The target is a DNA-binding transcriptional repressor of flagellar, motility and chemotaxis genes from Phyllobacteriaceae, possibly just one domain of it. The site combines a threonine-rich helical patch, a nearby loop and the strand at the end of the chain.

Target sequence: MNAPLNHPLPLLDLDVLRTFVAIAETGSFTTAANAVFRTPSAVSMQIKKLEDILGRSVFARDARSVTLTTDGEMLLGYARRLLSINREVVSKFIIPDIVGVVRLGSPDDYGERVLHMS

The binder is a 123-residue nanobody, which starts as: QVQLQESGGGLVQPGGSLRLSCAASGDFSGPVNVGWYRQAPGHQRELVAVKTSGGRTGYTESVKGRFTISRDNARKMVYLQMNSLKPEDTAVYYCNAVEELSSSDYYEERQYWGQGTQVTVSS

The predicted pose of the binder on its target:
């Protein structure tokens, strides 16, 4: 039974997307938590809420190490683009070097990351 | 139980270089991310550099191109080469390791911190 979609689509929290990207890039909930100034349990709760909103898992449930699902790989691409737009907008109003904002990756053809990973 | 110990901090002139070392006094039982953090008075401790268990490296924007994290698994050492030092780099630098303990629960990781080493860049 399918009902038409009459409700507004949810808004994703950019703070949560930043956390998600950090986990994906570092392979660690704890390392990501350190990078975004949160506890590992808070980070885990952010991801649970994200998955509840999407109705899909973005990290594999039974993997020994942090592993993206197919839906997680797709989300990662979109999350990077959304965070890049956010950084561009904010940079028009705030001078990041003075504020001391941690910037990972630049807005370029390679996308955005929580850390500049290589 | 693993313990981390930093060394190599000190006083240096702007533009100078230092190499920080971090020795681990035990064996990790799983894959490990290693990293360096720093804290200046009145500021939060911030991530400076990370090297993942898969070998990828990451740096905070303010040190990119000047600092290099490296690791010697055989000697259980982590290094931070710091070049072109600026007064803004003055801080206590901490070595960090994050060890994976279980694959079925994303919360099951163990974190280790060193005691810190002071780096002072005076103009």
């Amino acid at each position: 039974m399918n009902a038409p979609l009459n409700h507004p689509l949810p808004l994703l929290d950019l703070d949560v997307l930043r956390t998600f990207v950090a986990i994906a890039e570092t392979g660690s909930f704890t390392t990501a938590a350190n990078a975004v100034f949160r506890t590992p349990s808070a980070v885990s709760m952010q991801i649970k809420k994200l998955e509840d909103i999407l109705g899909r898992s973005v990290f594999a449930r039974d993997a020994r190490s942090v592993t993206l699902t197919t839906d997680g790989e797709m989300l990662l691409g979109y999350a990077r683009r959304l965070l890049s737009i956010n950084r561009e907008v904010v940079s028009k109003f705030i001078i990041p070097d003075i504020v001391g904002v941690v910037r990972l990756g630049s807005p370029d053809d390679y996308g955005e990351r929580v850390l500049h990973m290589s | 139980q693993v313990q981390l110990q930093e060394s190599g901090g000190g006083l240096v002139q702007p533009g100078g270089s230092l190499r920080l070392s971090c020795a681990a006094s035990g064996d990790f039982s799983g894959p490990v991310n290693v990293g360096w953090y720093r804290q200046a008075p009145g500021h939060q401790r911030e991530l400076v550099a990370v090297k993942t268990s898969g070998g990828r490296t990451g740096y905070t924007e303010s040190v990119k191109g000047r600092f290099t994290i490296s690791r010697d698994n055989a000697r259980k050492m982590v290094y931070l080469q710091m070049n072109s030092l600026k007064p803004e780099d003055t801080a206590v630098y901490y070595c960090n390791a994050v060890e994976e303990l279980s694959s079925s629960d994303y919360y099951e990781e163990r974190q280790y911190w060193g005691q810190g080493t002071q780096v002072t860049v005076s103009s």

Every structure and binding outcome here comes from computation, not measurement. Residues are numbered sequentially, not by an antibody scheme.

In the starting model, the binder's CDR1 and CDR3 loops meet the helical patch, CDR2 runs along the target's last strand, and framework residues lie against target Asn34, Ala35 and Phe37. Each variant is made from and compared with the current lead, the best design so far.

## G58E and Y106E

Is the G58E, Y106E variant a weaker or stronger partner for the target? Weaker, the prediction suggests.

In CDR3, Tyr106 rests on target Phe29 and Phe59 and hydrogen-bonds to the latter's backbone, whereas glutamate only grazes target Arg61. In CDR2, Glu58 brings a negative charge against target Glu25, where glycine has no side chain. The binder shifts and loses several contacts with the last strand. Lost aromatic packing and charge repulsion are both plausible causes. The starting design remains the current lead.

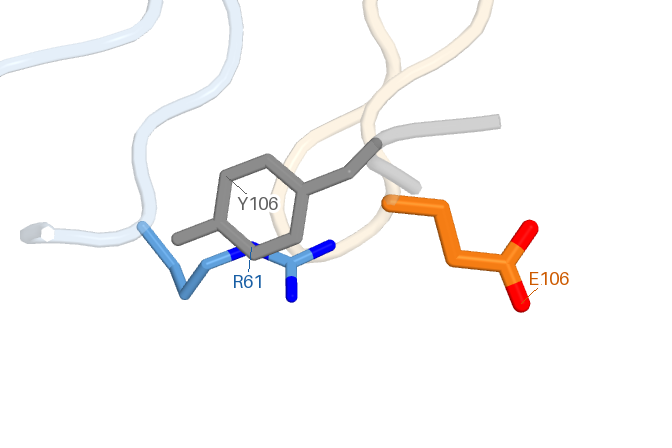
Y106E is overlaid near target Arg61, with the old side chain gray, the new one orange and the target blue. Only one of the repeated predictions is pictured each time, with dashes for its possible hydrogen bonds; the text counts only contacts that most of the models share.

## Y59H and L101V

Does predicted binding go up, down or stay flat after Y59H and L101V? Up.

CDR2 position 59 makes the same backbone hydrogen bond to target His116 with either ring, and CDR3 position 101 has no lasting contact before or after. The contacts don't explain the gain. Both swaps are carried forward.

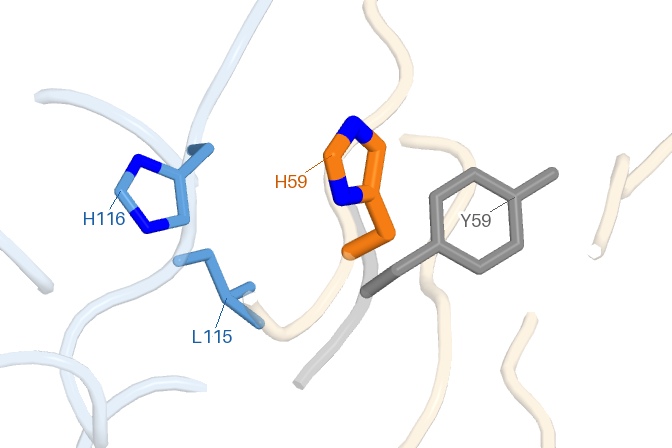
Y59H is shown beside target Leu115 and His116.

## E100L

What's the predicted effect of E100L on binding? Positive.

Glu100 in CDR3 lies against target Arg64 and Ser65 and hydrogen-bonds to the serine's backbone. With leucine, the binder shifts and this position just brushes target Gly27 and Ser28. Glutamate may cost more to strip of water than its contacts repay, or the new placement may fit better. Leu100 joins the current lead.

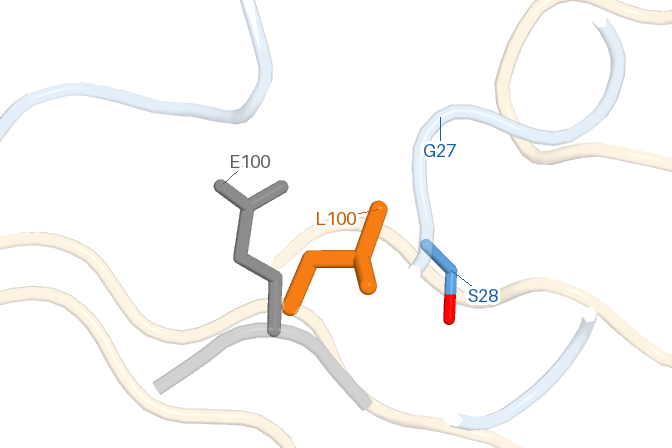
An overlay shows E100L by target Gly27 and Ser28.

## V34M and S104D

How do V34M and S104D rate as changes to predicted binding? Very harmful, most likely.

Neither binder Val34 in CDR1 nor Ser104 in CDR3 steadily touches the target, yet the variant cannot be placed on it reliably. This valine usually points into a nanobody's core, so a longer methionine might disturb the fold, but the aspartate could also be responsible. Neither swap is kept.

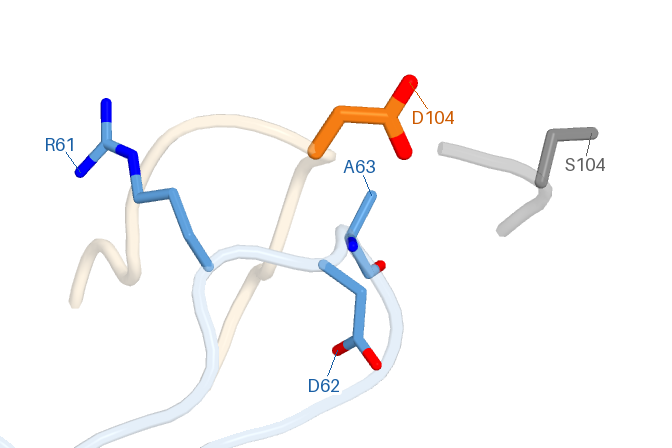
S104D is superimposed near target Arg61, Asp62 and Ala63.

## N33I and S103A

Do N33I and S103A make the binder a weaker or stronger partner? Far weaker, it appears from the model.

Asn33 in CDR1 hydrogen-bonds to target Thr31 and the backbone of target Thr26, which an isoleucine side chain cannot do. Ser103 in CDR3 has no regular partner. Losing those bonds is the likelier cause, though the swaps come together and yield no dependable complex to inspect. The current lead stands.

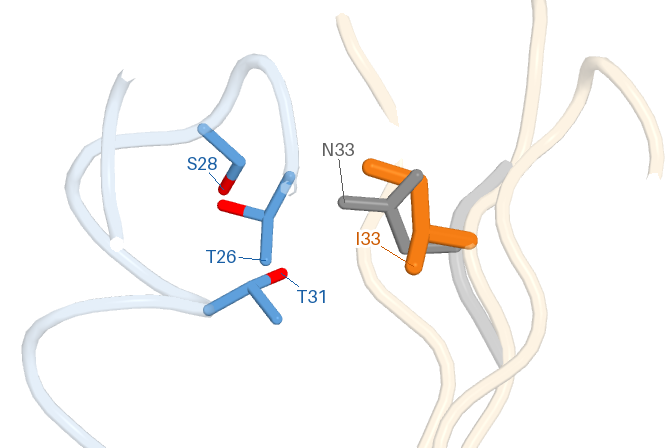
N33I is overlaid among target Thr26, Ser28 and Thr31.

## F28L and S104D

Up, down or flat: computed binding after F28L and S104D? Sharply down.

Binder Phe28 in CDR1 and Ser104 in CDR3 both lack stable target contacts, and the variant's placement is uncertain. Aspartate at 104 now features in two large drops, perhaps because target Asp62 repels it, but shrinking the phenylalanine could also unsettle CDR1. Both swaps are dropped.

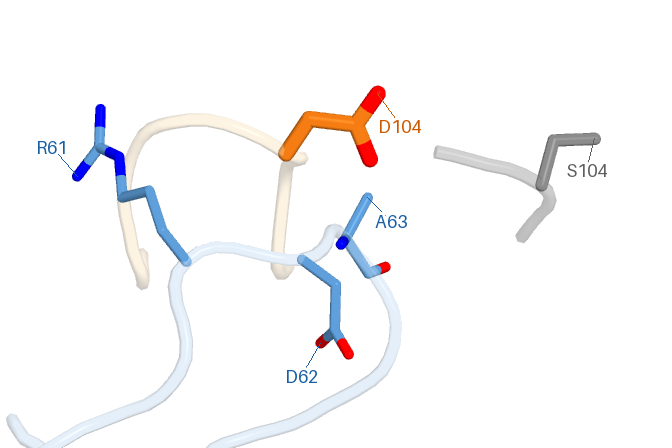
An overlay places S104D beside target Arg61, Asp62 and Ala63.

## H59Y and E109L

What effect do H59Y and E109L have on modelled binding? A strongly negative one.

Glu109 in CDR3 hydrogen-bonds to target Ser28 and Thr30 and to the backbone of target Phe29 and Thr30. This resembles a carboxylate capping the exposed amides at the start of a helix, a role leucine cannot fill. His59 in CDR2 has no consistent contact in the current lead, so suspicion falls mainly on E109L. No convincing bound arrangement emerges, and neither swap stays.

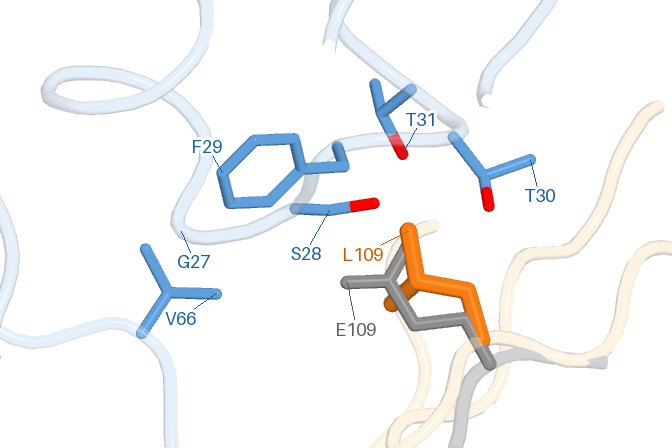
E109L is superimposed by target Gly27 through Thr31 and Val66.

## G54N and L100M

How should G54N and L100M be rated for expected binding? Beneficial, most likely.

CDR2 position 54 has no steady partner as glycine or asparagine. In CDR3, methionine skims target Gly27 and Ser28 much as leucine does. The binder shifts, and its Ser102 loses a hydrogen bond to the backbone of target Arg64. None of this accounts for the improvement. Both swaps enter the current lead.

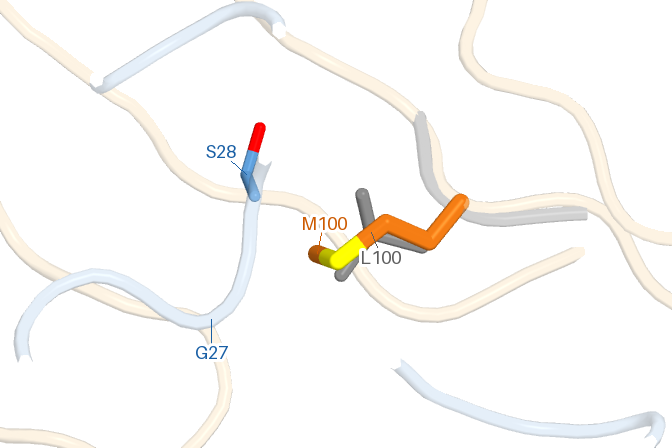
L100M is overlaid next to target Gly27 and Ser28.

## S102T and Y106F

Is the S102T, Y106F variant a weaker or stronger partner? Apparently neither, as predicted here.

Both positions are in CDR3. Threonine's extra methyl group turns a glancing touch on target Arg64 into real packing, without evident reward. Binder Tyr106 no longer holds its starting contacts, so removing its hydroxyl plausibly costs little. The current lead is unchanged.

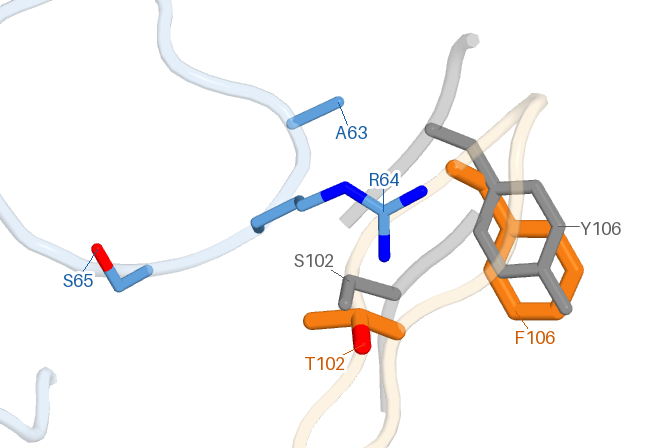
S102T and Y106F appear with target Ala63, Arg64 and Ser65.

## R56S and Q111R

Is predicted binding up, down or flat after R56S and Q111R? Far down.

Arg56 in CDR2 hydrogen-bonds to the backbone of target Glu25 and leans on target Met117, and serine is probably too short for either. Gln111 in CDR3 sits against target Thr30 and bonds to target Asn34, where arginine may be too long. With no trustworthy model of the complex, either swap could be the cause, and both are discarded.

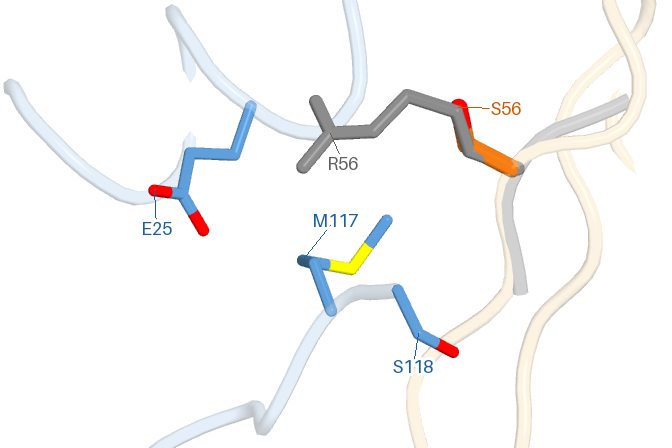
An overlay shows R56S with target Glu25, Met117 and Ser118.

## V98T and S104T

What's the computed effect of V98T and S104T on binding? Strongly negative.

In CDR3, Thr98 still rests on target Thr30 as valine does, and Thr104 lightly touches target Arg61. Elsewhere, binder Val50 parts from target Leu115, and binder Tyr107 from target Arg64. Replacing a methyl with a hydroxyl at 98 may bury a polar group without a partner, though that swap is not isolated. Neither is retained.

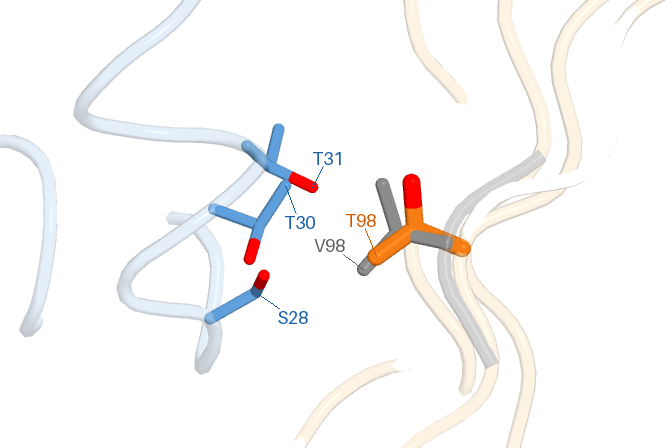
V98T is drawn with target Ser28, Thr30 and Thr31.

## S104R

How does S104R rate as a change to modelled binding? Neutral, most likely.

Neither serine nor arginine at this CDR3 position keeps hold of the target. Tolerance of such a large side chain suggests that it faces solvent, although this does not show that aspartate or threonine is harmless. The current lead keeps Ser104.

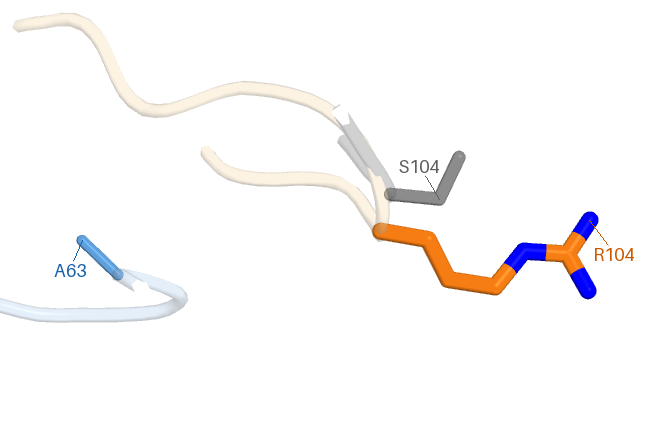
S104R is shown near target Ala63.

## Q111S

Does Q111S give the target a weaker or stronger partner? Much weaker, going by the prediction.

Serine loses the hydrogen bond from CDR3's Gln111 to target Asn34 and scarcely reaches target Thr30. This lone swap shows that the position matters. Polarity alone seems insufficient, since glutamine also supplies the length to pack against one residue while bonding to another. Gln111 stays.

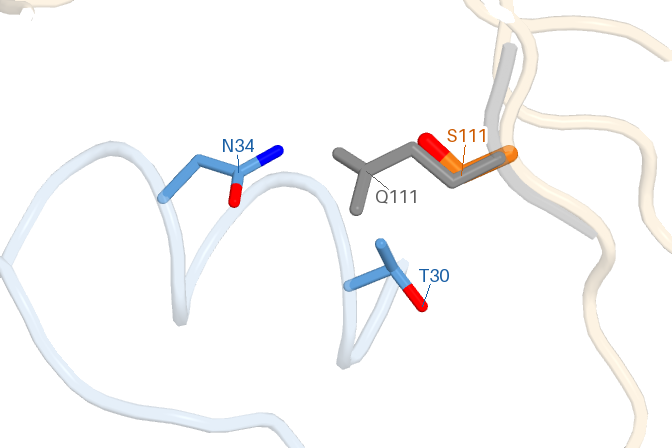
Q111S appears beside target Thr30 and Asn34.

## R56Y and Q111D

Up, down or flat: expected binding after R56Y and Q111D? Steeply down.

The variant finds no well-defined position on the target. In CDR2, a rigid tyrosine may fail to reproduce arginine's bond to the backbone of target Glu25. In CDR3, aspartate is charged and shorter than glutamine, so it may miss target Asn34. That would fit Q111S, leaving the cost of R56Y unknown. Both swaps are set aside.

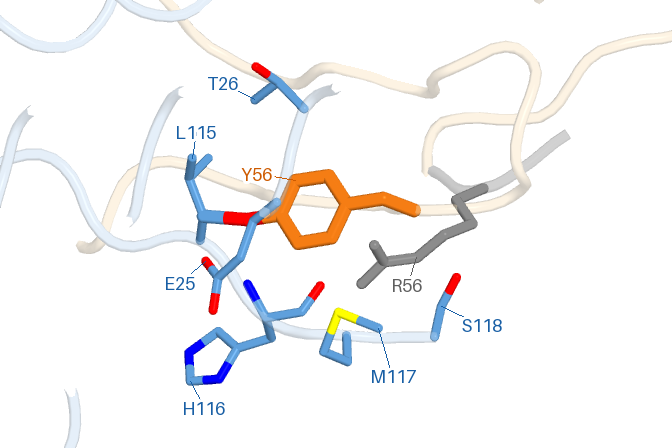
R56Y is drawn with target Glu25, Thr26 and Leu115 through Ser118.

## H59Y

What does H59Y alone do to predicted binding? The effect is neutral.

Restoring tyrosine in CDR2 preserves the bond to target His116, as suits an interaction between backbones. Framework Lys64 also comes to rest on that histidine, with no clear benefit. This strengthens the inference that E109L drives the drop when paired with H59Y. The current lead keeps His59.

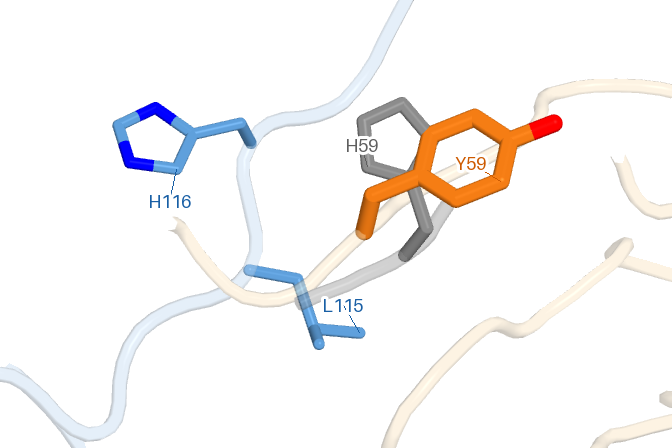
H59Y is shown alongside target Leu115 and His116.

## T52K and V98K

How do T52K and V98K rate for computed binding? Severely harmful, most likely.

Thr52 in CDR2 and Val98 in CDR3 are compact residues that sit against target Thr26 and Thr30, respectively. Long, charged lysines would probably crowd these spots and be costly to bury. No reliable complex results, so their shares of the damage are unclear. Neither is kept.

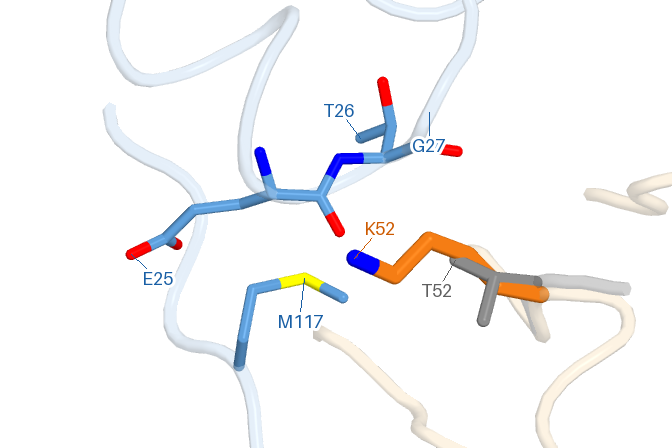
T52K is superimposed near target Glu25, Thr26, Gly27 and Met117.

## T52I

Is the T52I variant a weaker or stronger partner? Neither, the model suggests.

Isoleucine keeps this CDR2 position against target Thr26 and also reaches target Met117, while binder Ser102 regains its bond to the backbone of target Arg64. Threonine's hydroxyl seems dispensable when a similarly branched residue replaces it, but the added contacts bring no clear advantage. Thr52 remains.

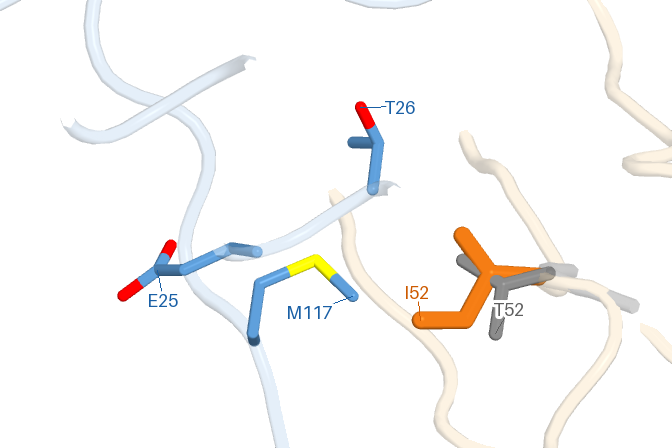
T52I appears with target Glu25, Thr26 and Met117.

## V98H

Does modelled binding move up, down or stay flat after V98H? Down, by a wide margin.

Valine in CDR3 fits against target Thr30, whereas the histidine variant has no credible placement. The ring is probably too bulky or too polar for the space, which agrees with the variants carrying threonine and lysine there. Val98 stays.

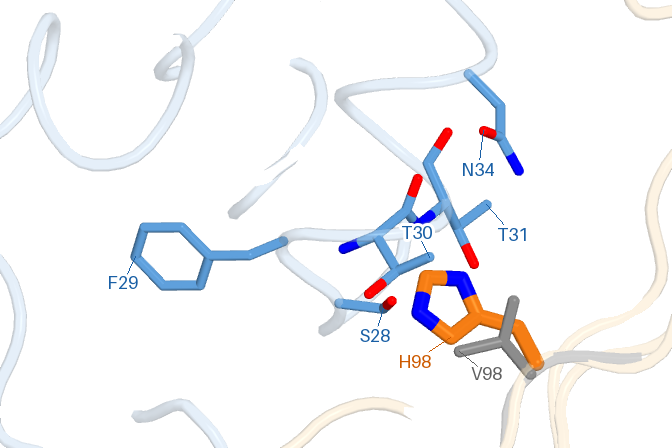
V98H is overlaid by target Ser28 through Thr31 and Asn34.

## Which design comes out best?

The best is the starting nanobody with G54N, Y59H, E100M and L101V, position 100 having passed through leucine. It is predicted to bind far better than the start, with a confidently modelled interface.

Final sequence: QVQLQESGGGLVQPGGSLRLSCAASGDFSGPVNVGWYRQAPGHQRELVAVKTSNGRTGHTESVKGRFTISRDNARKMVYLQMNSLKPEDTAVYYCNAVEMVSSSDYYEERQYWGQGTQVTVSS

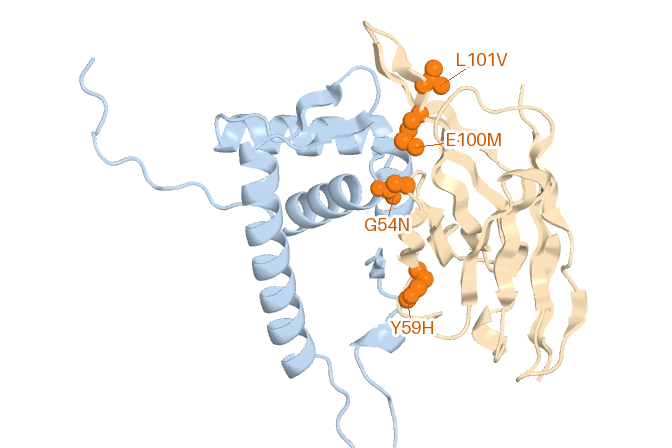
The whole final complex shows the target in pale blue, the binder in pale orange and the side chains that differ from the start as orange spheres.

## What does this target want from a binder?

The predictions favor well-placed polar groups and compact packing around target Thr30. The firmest evidence, from single swaps, supports a small nonpolar residue at binder position 98 and glutamine's reach at 111. Paired swaps also point to a carboxylate at 109 for the start of the target helix and an amide at 33 for target Thr26 and Thr31. Binder Arg56 looks useful but is never changed alone.

Along the target's last strand, the models favor backbone pairing through binder positions 57 and 59, with histidine or tyrosine serving at 59. Nearby position 52 accepts threonine or isoleucine. Binder Leu47 and Val50 cover target Leu115, and binder Tyr37 bonds to target Asn34, though none of these three is varied.

The predicted gains come from positions with light, replaceable or no side-chain contacts, most clearly from trading glutamate for a nonpolar residue at 100. The predictions argue against bulk or polarity at 98, shortening 111 and making 33 or 109 hydrophobic, and more tentatively against placing acidic residues near target Glu25 or Asp62.